Client: The target is a tetratricopeptide repeat protein from Pseudomonas, and the sequence may be one domain of it.
Target sequence: MRFLLVLLVAGSMVGCTRWSMNHHLNSAYRAYDQGNCEAVMLELSEVDRESRNRPYIWPQTAMMRGLCLERTKFYLDAGQTYQWIINEFPKSEWAYRAKARIETLRILKFIPGPANNQAITTLPGTI
Starting nanobody, numbered sequentially along the chain: QVQLVESGGGVVQTGDSLMLSCTVSGHTFKSSNSGWFRQTPRKQREFVAAIRGFGGETIYGNSVKGRFTVSRDNAKNMVYLRMNSLKPEDTAVYFCAVSRMPFLAVLDSDVYDYWGQGTQVTVSS

The two are predicted to dock like this:
């Protein structure tokens, strides 16, 4: 019985979001709500360093980075960030959101459409 | 898993050129950042050069800027370091490294997840 409880507690600690990562991530969300993308990028730097061995947090931090790039009109960089989330974490909630953001940017002509552009669609290696 | 193997090291003379290669096997090479570091026995590991997976931006340490060129071949999963105008102070073990998280700063060795075994470069006077 006690070994089972210890294993459950240890498993919970390994699978759970860390206090310090959540603190910096919450600070990034507060900075985003204030329109301060410089502060967002600084807080996300701390989250990214602290999550190096916890890749399950990466789609969340990358999504926030993409949103801030979009807000500051770096549309190609935002689209590239969203595409990375889709490619590396395709089953995550964040991939679903990233797909919606890329499609919106394409419809608004802020980034090129998929390989349907006449010049781009003739190029191999669009993957 | 991801494995890195450096090659191309050796003994050369001052003023010579040398090209190091790093073969990267495993997933996510295209989006990963690749870096080159060097170490002598008496000094901490020094940043040499890096190339980002996104956009291909190259970054160089001050001591090698203008002399070294980092490049990559995504089709071959290779990272290269061309070293021109070699000096005795370039003598070191050279390591290639990969960081899977593309958005981290590339100068900090702590952000690199995978490291090669190193290749010796010796530049004689």

Consultant: The structures and the changes in binding discussed here are a computational model's predictions, not observations.

Client: Does the variant with R100Y and Y112A, both in CDR3, reduce how well the binder holds onto the target?

Consultant: Yes, the predicted hold is greatly reduced compared with the starting design, which stays the best so far. In the start, the binder's R100 lies against the target's W58, and the backbone of Y112 hydrogen-bonds to the target's R52. With both substitutions the model no longer settles on a placement for the binder, so neither contact can be relied on. Losing arginine's charge and tyrosine's bulk may both matter, but the pair can't be separated.

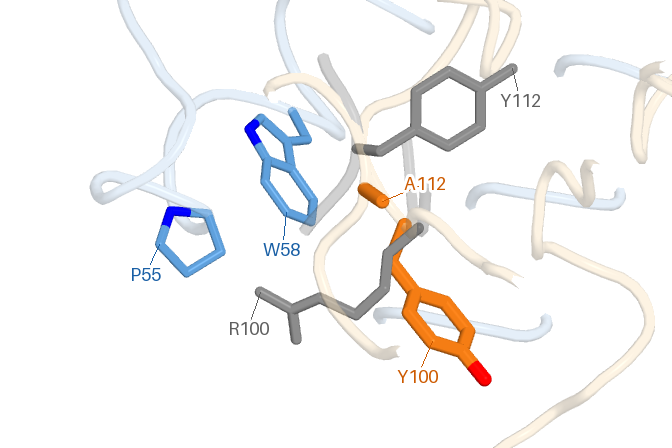
R100Y and Y112A in close-up, with the old side chains gray, the new ones orange and the target's P55 and W58 blue. Dashes in these pictures mark polar contacts in a single prediction; only those that persist from model to model count as bonds in the text.

Client: How is binding affected by L104P together with D108L, also in CDR3?

Consultant: Negatively, according to the prediction, so the starting design remains the best so far. L104 rests on the target's D48, and D108 forms a salt bridge with the target's R49. Neither contact survives in a pose the model trusts. Leucine at 108 has no charge to offer R49, and proline at 104 restricts the loop's backbone; either could plausibly contribute.

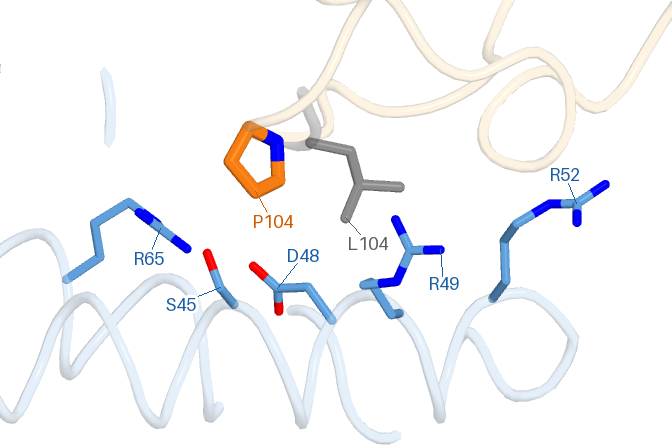
L104P laid onto the earlier design's pose, near the target's D48, R49 and R52.

Client: Is the variant with T28M in CDR1 and P102V and F103S in CDR3 expected to increase the affinity of the binder for the target?

Consultant: No; a large decrease is expected, and the starting design is still the best so far. T28 sits against the target's E88, P102 against W84, and F103 against R65, T81 and W84. The model finds no dependable placement for the variant. One likely factor is that serine is too small and polar to replace phenylalanine beside W84, though three substitutions changed together.

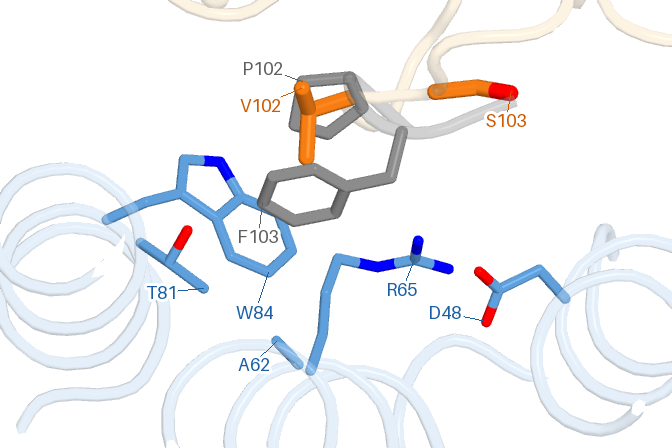
P102V and F103S laid onto the earlier design's pose, near the target's R65, T81 and W84.

Client: Does G53V, in CDR2, reduce how well the binder holds onto the target?

Consultant: No, the predicted hold becomes firmer than the starting design's, and V53 is carried forward. Neither the old glycine nor the new valine has a steady contact with the target. Instead the whole pose shifts: the binder's S31 gains a backbone hydrogen bond to the target's W84 and settles against E88, while M101 moves off W84. Because this is a single substitution, the gain belongs to it, perhaps through the new pose.

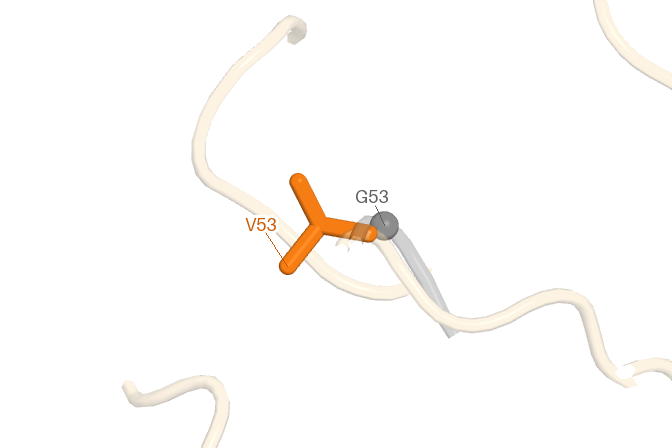
G53V in close-up, with no target residue near enough to be drawn.

Client: How is binding affected by T28K in CDR1 with L104Y in CDR3?

Consultant: Negatively, the model predicts, so the best design so far is unchanged. K28 has no more than the marginal contact with E88 that T28 had. Y104 keeps D48 and R52, and its side chain hydrogen-bonds to D48's backbone, but leucine's contact with R49 goes. The pose also shifts, costing the backbone hydrogen bond from Y112 to R52 and the salt bridge from D113 to R52. The lost hold on R52 may outweigh the new hydrogen bond.

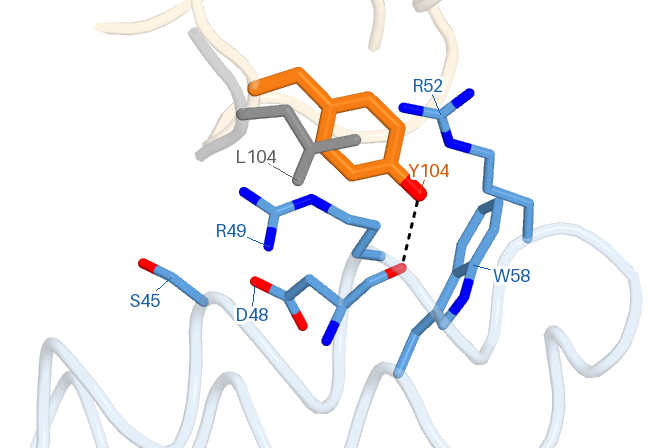
L104Y in close-up, with the target's D48, R49, R52 and W58.

Client: Is F54L in CDR2 with F103W in CDR3 expected to increase the affinity of the binder for the target?

Consultant: Yes, an increase over the best design so far is expected, and both substitutions are kept. L54 covers the same target residues as F54 did, Q80 and W84. W103 keeps phenylalanine's contacts with R65, T81 and W84 and adds A62. M101 also gains R52, while Y112's backbone hydrogen bond to R52 is lost. Tryptophan's larger aromatic surface is a plausible source of the gain, but the two substitutions were not tried apart.

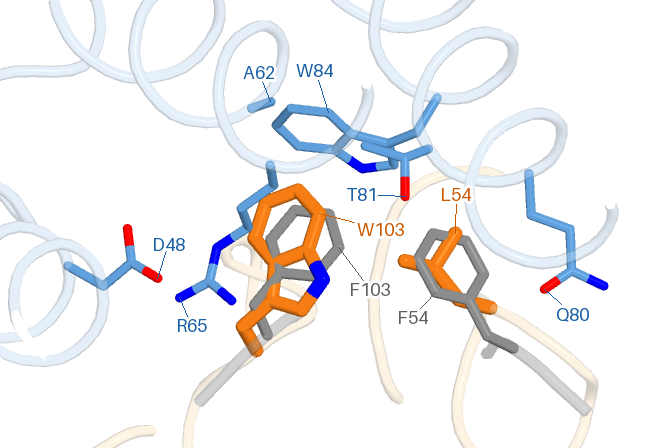
F54L and F103W in close-up, with the target's A62, R65, Q80, T81 and W84.

Client: Does L104R, in CDR3, reduce how well the binder holds onto the target?

Consultant: Yes, the predicted hold is greatly reduced, and L104 stays in the best design so far. Leucine touches the target's D48, R49 and R52; arginine touches only R52, placing positive charge near positive charge. The pose moves, and L54 loses W84, M101 loses R52, and V111 loses its backbone hydrogen bond to R52. Repulsion between the two arginines is a reasonable explanation, and here no other substitution confuses the comparison.

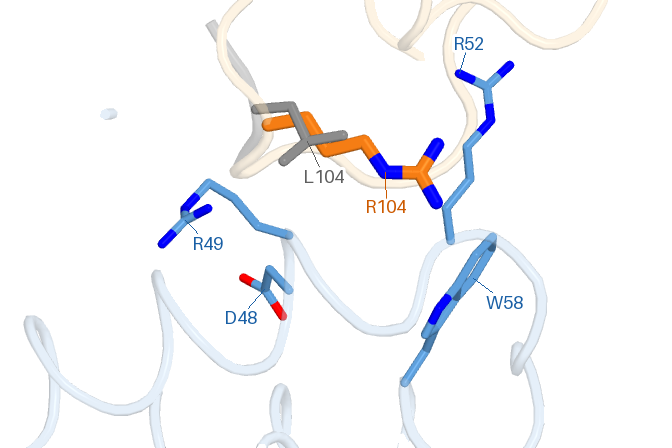
L104R in close-up, with the target's D48, R49, R52 and W58.

Client: How is binding affected by L54F in CDR2 with W103F and S109E in CDR3?

Consultant: Negatively, by the model's estimate, so L54, W103 and S109 remain in the best design so far. F54 and F103 reach the same target residues as the side chains they replace, and position 109 has no steady contact either way. The only listed loss is M101's contact with R52. That hardly accounts for the drop, and the contacts don't show which substitution is responsible.

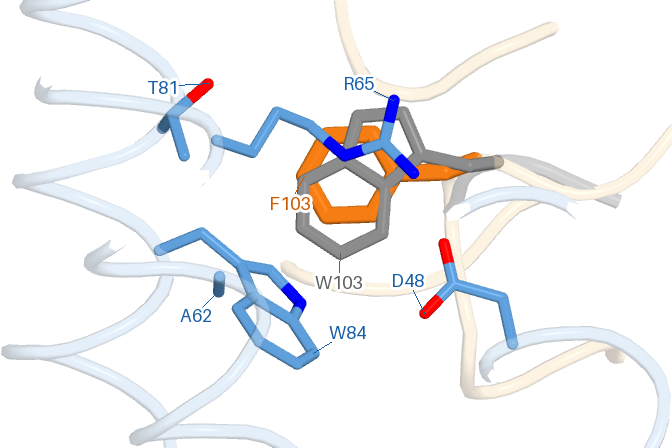
W103F in close-up, with the target's A62, R65, T81 and W84.

Client: Is M101N with A105P, both in CDR3, expected to increase the affinity of the binder for the target?

Consultant: Yes, an increase over the best design so far is expected, and N101 and P105 are carried forward. M101 lies against the target's D48, R52 and W58. N101 gives up R52 but keeps the other two and adds a hydrogen bond to D48. Position 105 has no steady contact before or after. A polar side chain beside an acidic residue makes sense, although proline's share is unknown.

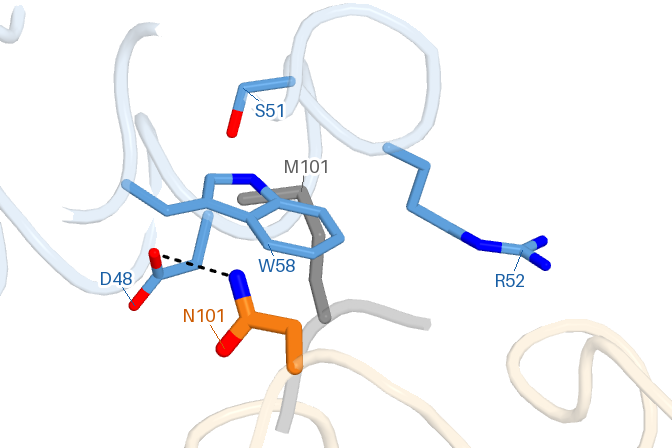
M101N in close-up, with the target's D48, R52 and W58.

Client: Does S32L in CDR1 with W103F in CDR3 reduce how well the binder holds onto the target?

Consultant: Yes, the predicted hold is reduced, and the best design so far keeps S32 and W103. Position 32 has no steady contact with the target in either form. F103 still touches A62, R65 and W84 but loses T81, and N101 no longer rests on D48. H27 gains a hydrogen bond to E88, which evidently isn't enough. Phenylalanine's smaller surface may be part of the reason.

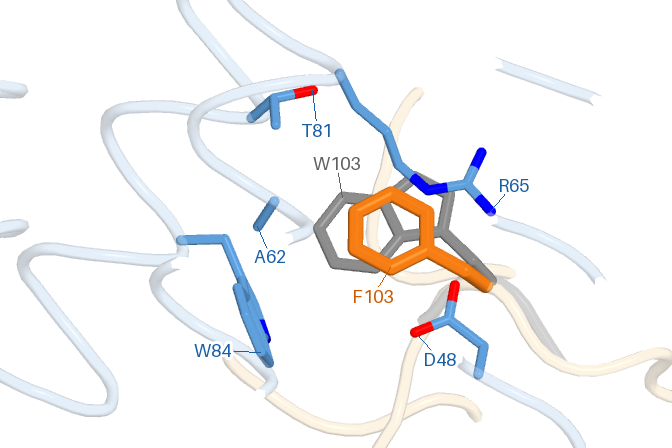
W103F in close-up, now beside N101, with the target's A62, R65, T81 and W84.

Client: How is binding affected by S32L and N33S in CDR1 with D108E in CDR3?

Consultant: Positively, the model predicts, and all three substitutions join the best design so far. None of these positions has a steady contact with the target, before or after. The pose shifts, though: H27 hydrogen-bonds to the target's E88, S31 reaches N87, and R100 forms a salt bridge with E88. Opposite charges meeting at E88 could help explain the gain, but no single substitution can claim it.

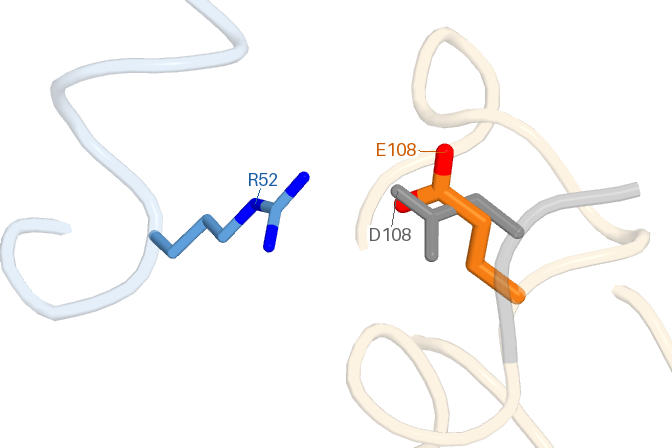
D108E in close-up, with the target's R52.

Client: Is T28N in CDR1 with L104P in CDR3 expected to increase the affinity of the binder for the target?

Consultant: No; a large decrease is expected, so T28 and L104 stay in the best design so far. T28 makes only slight contact with the target's N87, whereas L104 lies against D48 and R52. With the substitutions, the model can't place the binder reliably. Proline's restriction of the loop is the likelier culprit, since T28 had little contact to lose, but that remains an inference.

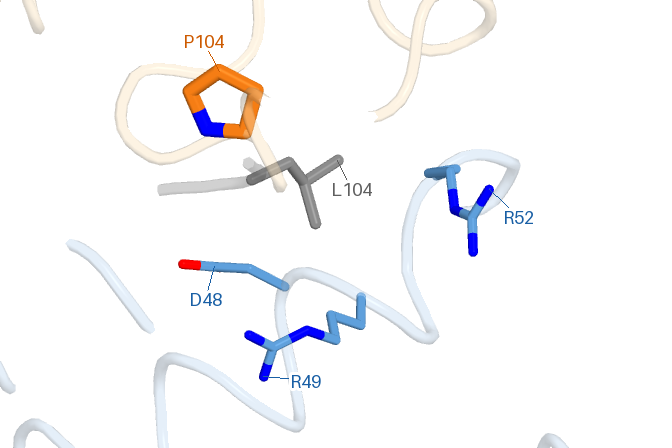
L104P in close-up, with the target's D48, R49 and R52.

Client: Does the variant with V53G in CDR2 and N101M and L104G in CDR3 reduce how well the binder holds onto the target?

Consultant: Yes, the predicted hold is greatly reduced, and the best design so far stands. V53's slight contacts with W84 and I127 vanish. M101 touches D48 and W58 but lacks asparagine's hydrogen bond to D48, and G104 only grazes D48. As the pose shifts, S31 loses W84, N87 and its hydrogen bond to E88. P105 gains R49 and V111 gains R52, without rescuing the prediction. Glycine's missing side chain at 104 probably hurts, but the three effects are mixed.

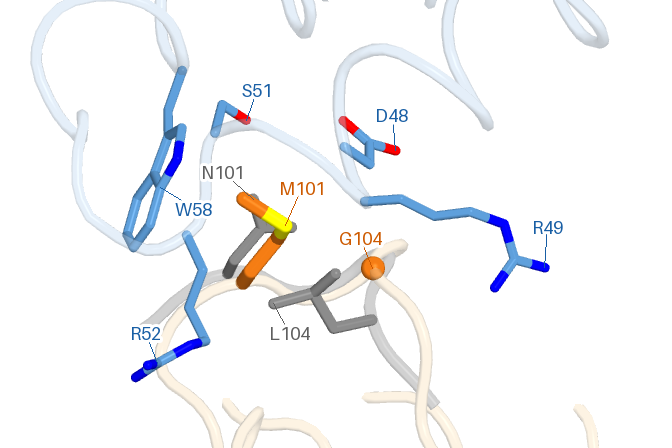
N101M and L104G in close-up, with the target's D48, R49, R52 and W58.

Client: How is binding affected by E57K in CDR2 with S99A in CDR3?

Consultant: Positively, in the prediction, and K57 and A99 are carried forward. Neither position has a steady contact with the target before or after, and the one listed change is a loss, G55's backbone hydrogen bond to Q80. The contacts therefore don't explain the improvement.

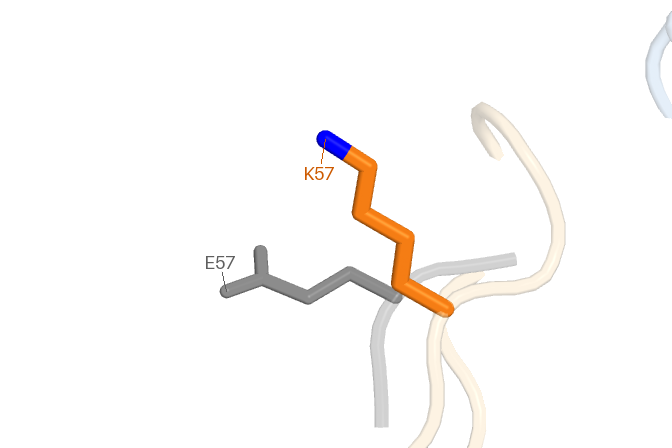
E57K in close-up, with no target residue near enough to be drawn.

Client: Is V53I, in CDR2, expected to increase the affinity of the binder for the target?

Consultant: No; no real change is expected, so V53 stays in the best design so far. Valine lightly touches the target's W84 and P124, and isoleucine lightly touches W84 alone. G55 regains its backbone hydrogen bond to Q80, while K30 loses its contact with N87. The two side chains are similar in size and greasiness, which fits the even result.

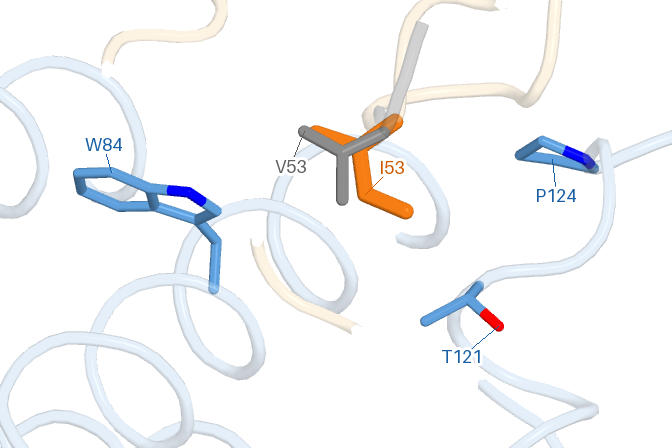
V53I in close-up, with the target's W84, T121 and P124.

Client: Does N101T, in CDR3, reduce how well the binder holds onto the target?

Consultant: Yes, the predicted hold is greatly reduced, and N101 stays. Asparagine hydrogen-bonds to the target's D48 and lies against W58; threonine only brushes R52 and W58. The pose shifts, L54 loses Q80, and D110 loses its salt bridge with R52. New contacts from V53 to W84, G55 to Q80 and R72 to T126 don't compensate. Threonine's shorter side chain, without asparagine's amide, may be unable to keep the link to D48.

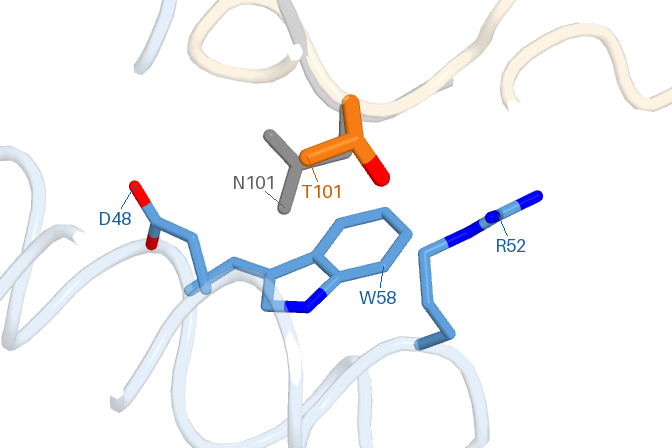
N101T in close-up, with the target's D48, R52 and W58.

Client: Which design is the best overall, and what is its sequence?

Consultant: It is the one carrying G53V, F54L, F103W, M101N, A105P, S32L, N33S, D108E, E57K and S99A, and it is predicted to bind far better than the start.
Final sequence: QVQLVESGGGVVQTGDSLMLSCTVSGHTFKSLSSGWFRQTPRKQREFVAAIRVLGGKTIYGNSVKGRFTVSRDNAKNMVYLRMNSLKPEDTAVYFCAVARNPWLPVLESDVYDYWGQGTQVTVSS

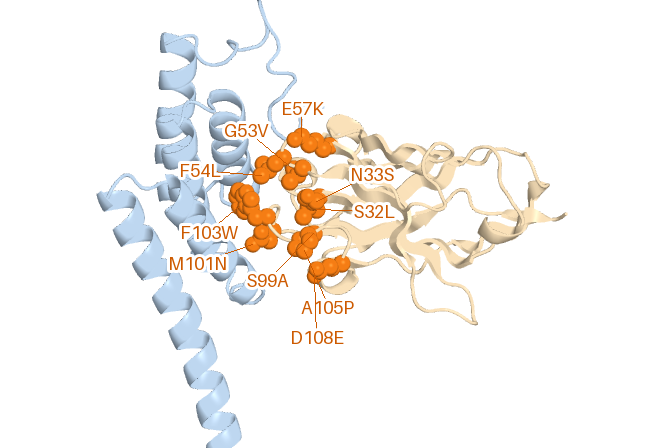
The whole final complex, with the target pale blue, the binder pale orange and the side chains that differ from the start shown as orange spheres.

Client: What does this target want from a binder?

Consultant: The predictions favor a broad aromatic side chain at 103, against the target's A62, R65, T81 and W84. Tryptophan ranks ahead of phenylalanine in every comparison, though always alongside other substitutions. At 101 they favor asparagine, which bonds to D48 and touches W58; threonine fails on its own, while methionine's return came in a group. Position 104 calls for leucine, near D48, R49 and R52. Arginine there is clearly harmful, and proline, tyrosine and glycine all appear in losing groups.

At 53, valine beats glycine and isoleucine matches it, so a modest greasy side chain is enough. Leucine at 54 serves Q80 and W84, but its advantage over phenylalanine is not isolated. Around the edges, keeping R100 near E88 and D110 near R52 pairs opposite charges. What to avoid is added positive charge beside R52 and, more tentatively, proline or glycine at 104. The gains that came with changes at 32, 33, 57, 99, 105 and 108 are worth keeping as groups, since no direct contact explains them.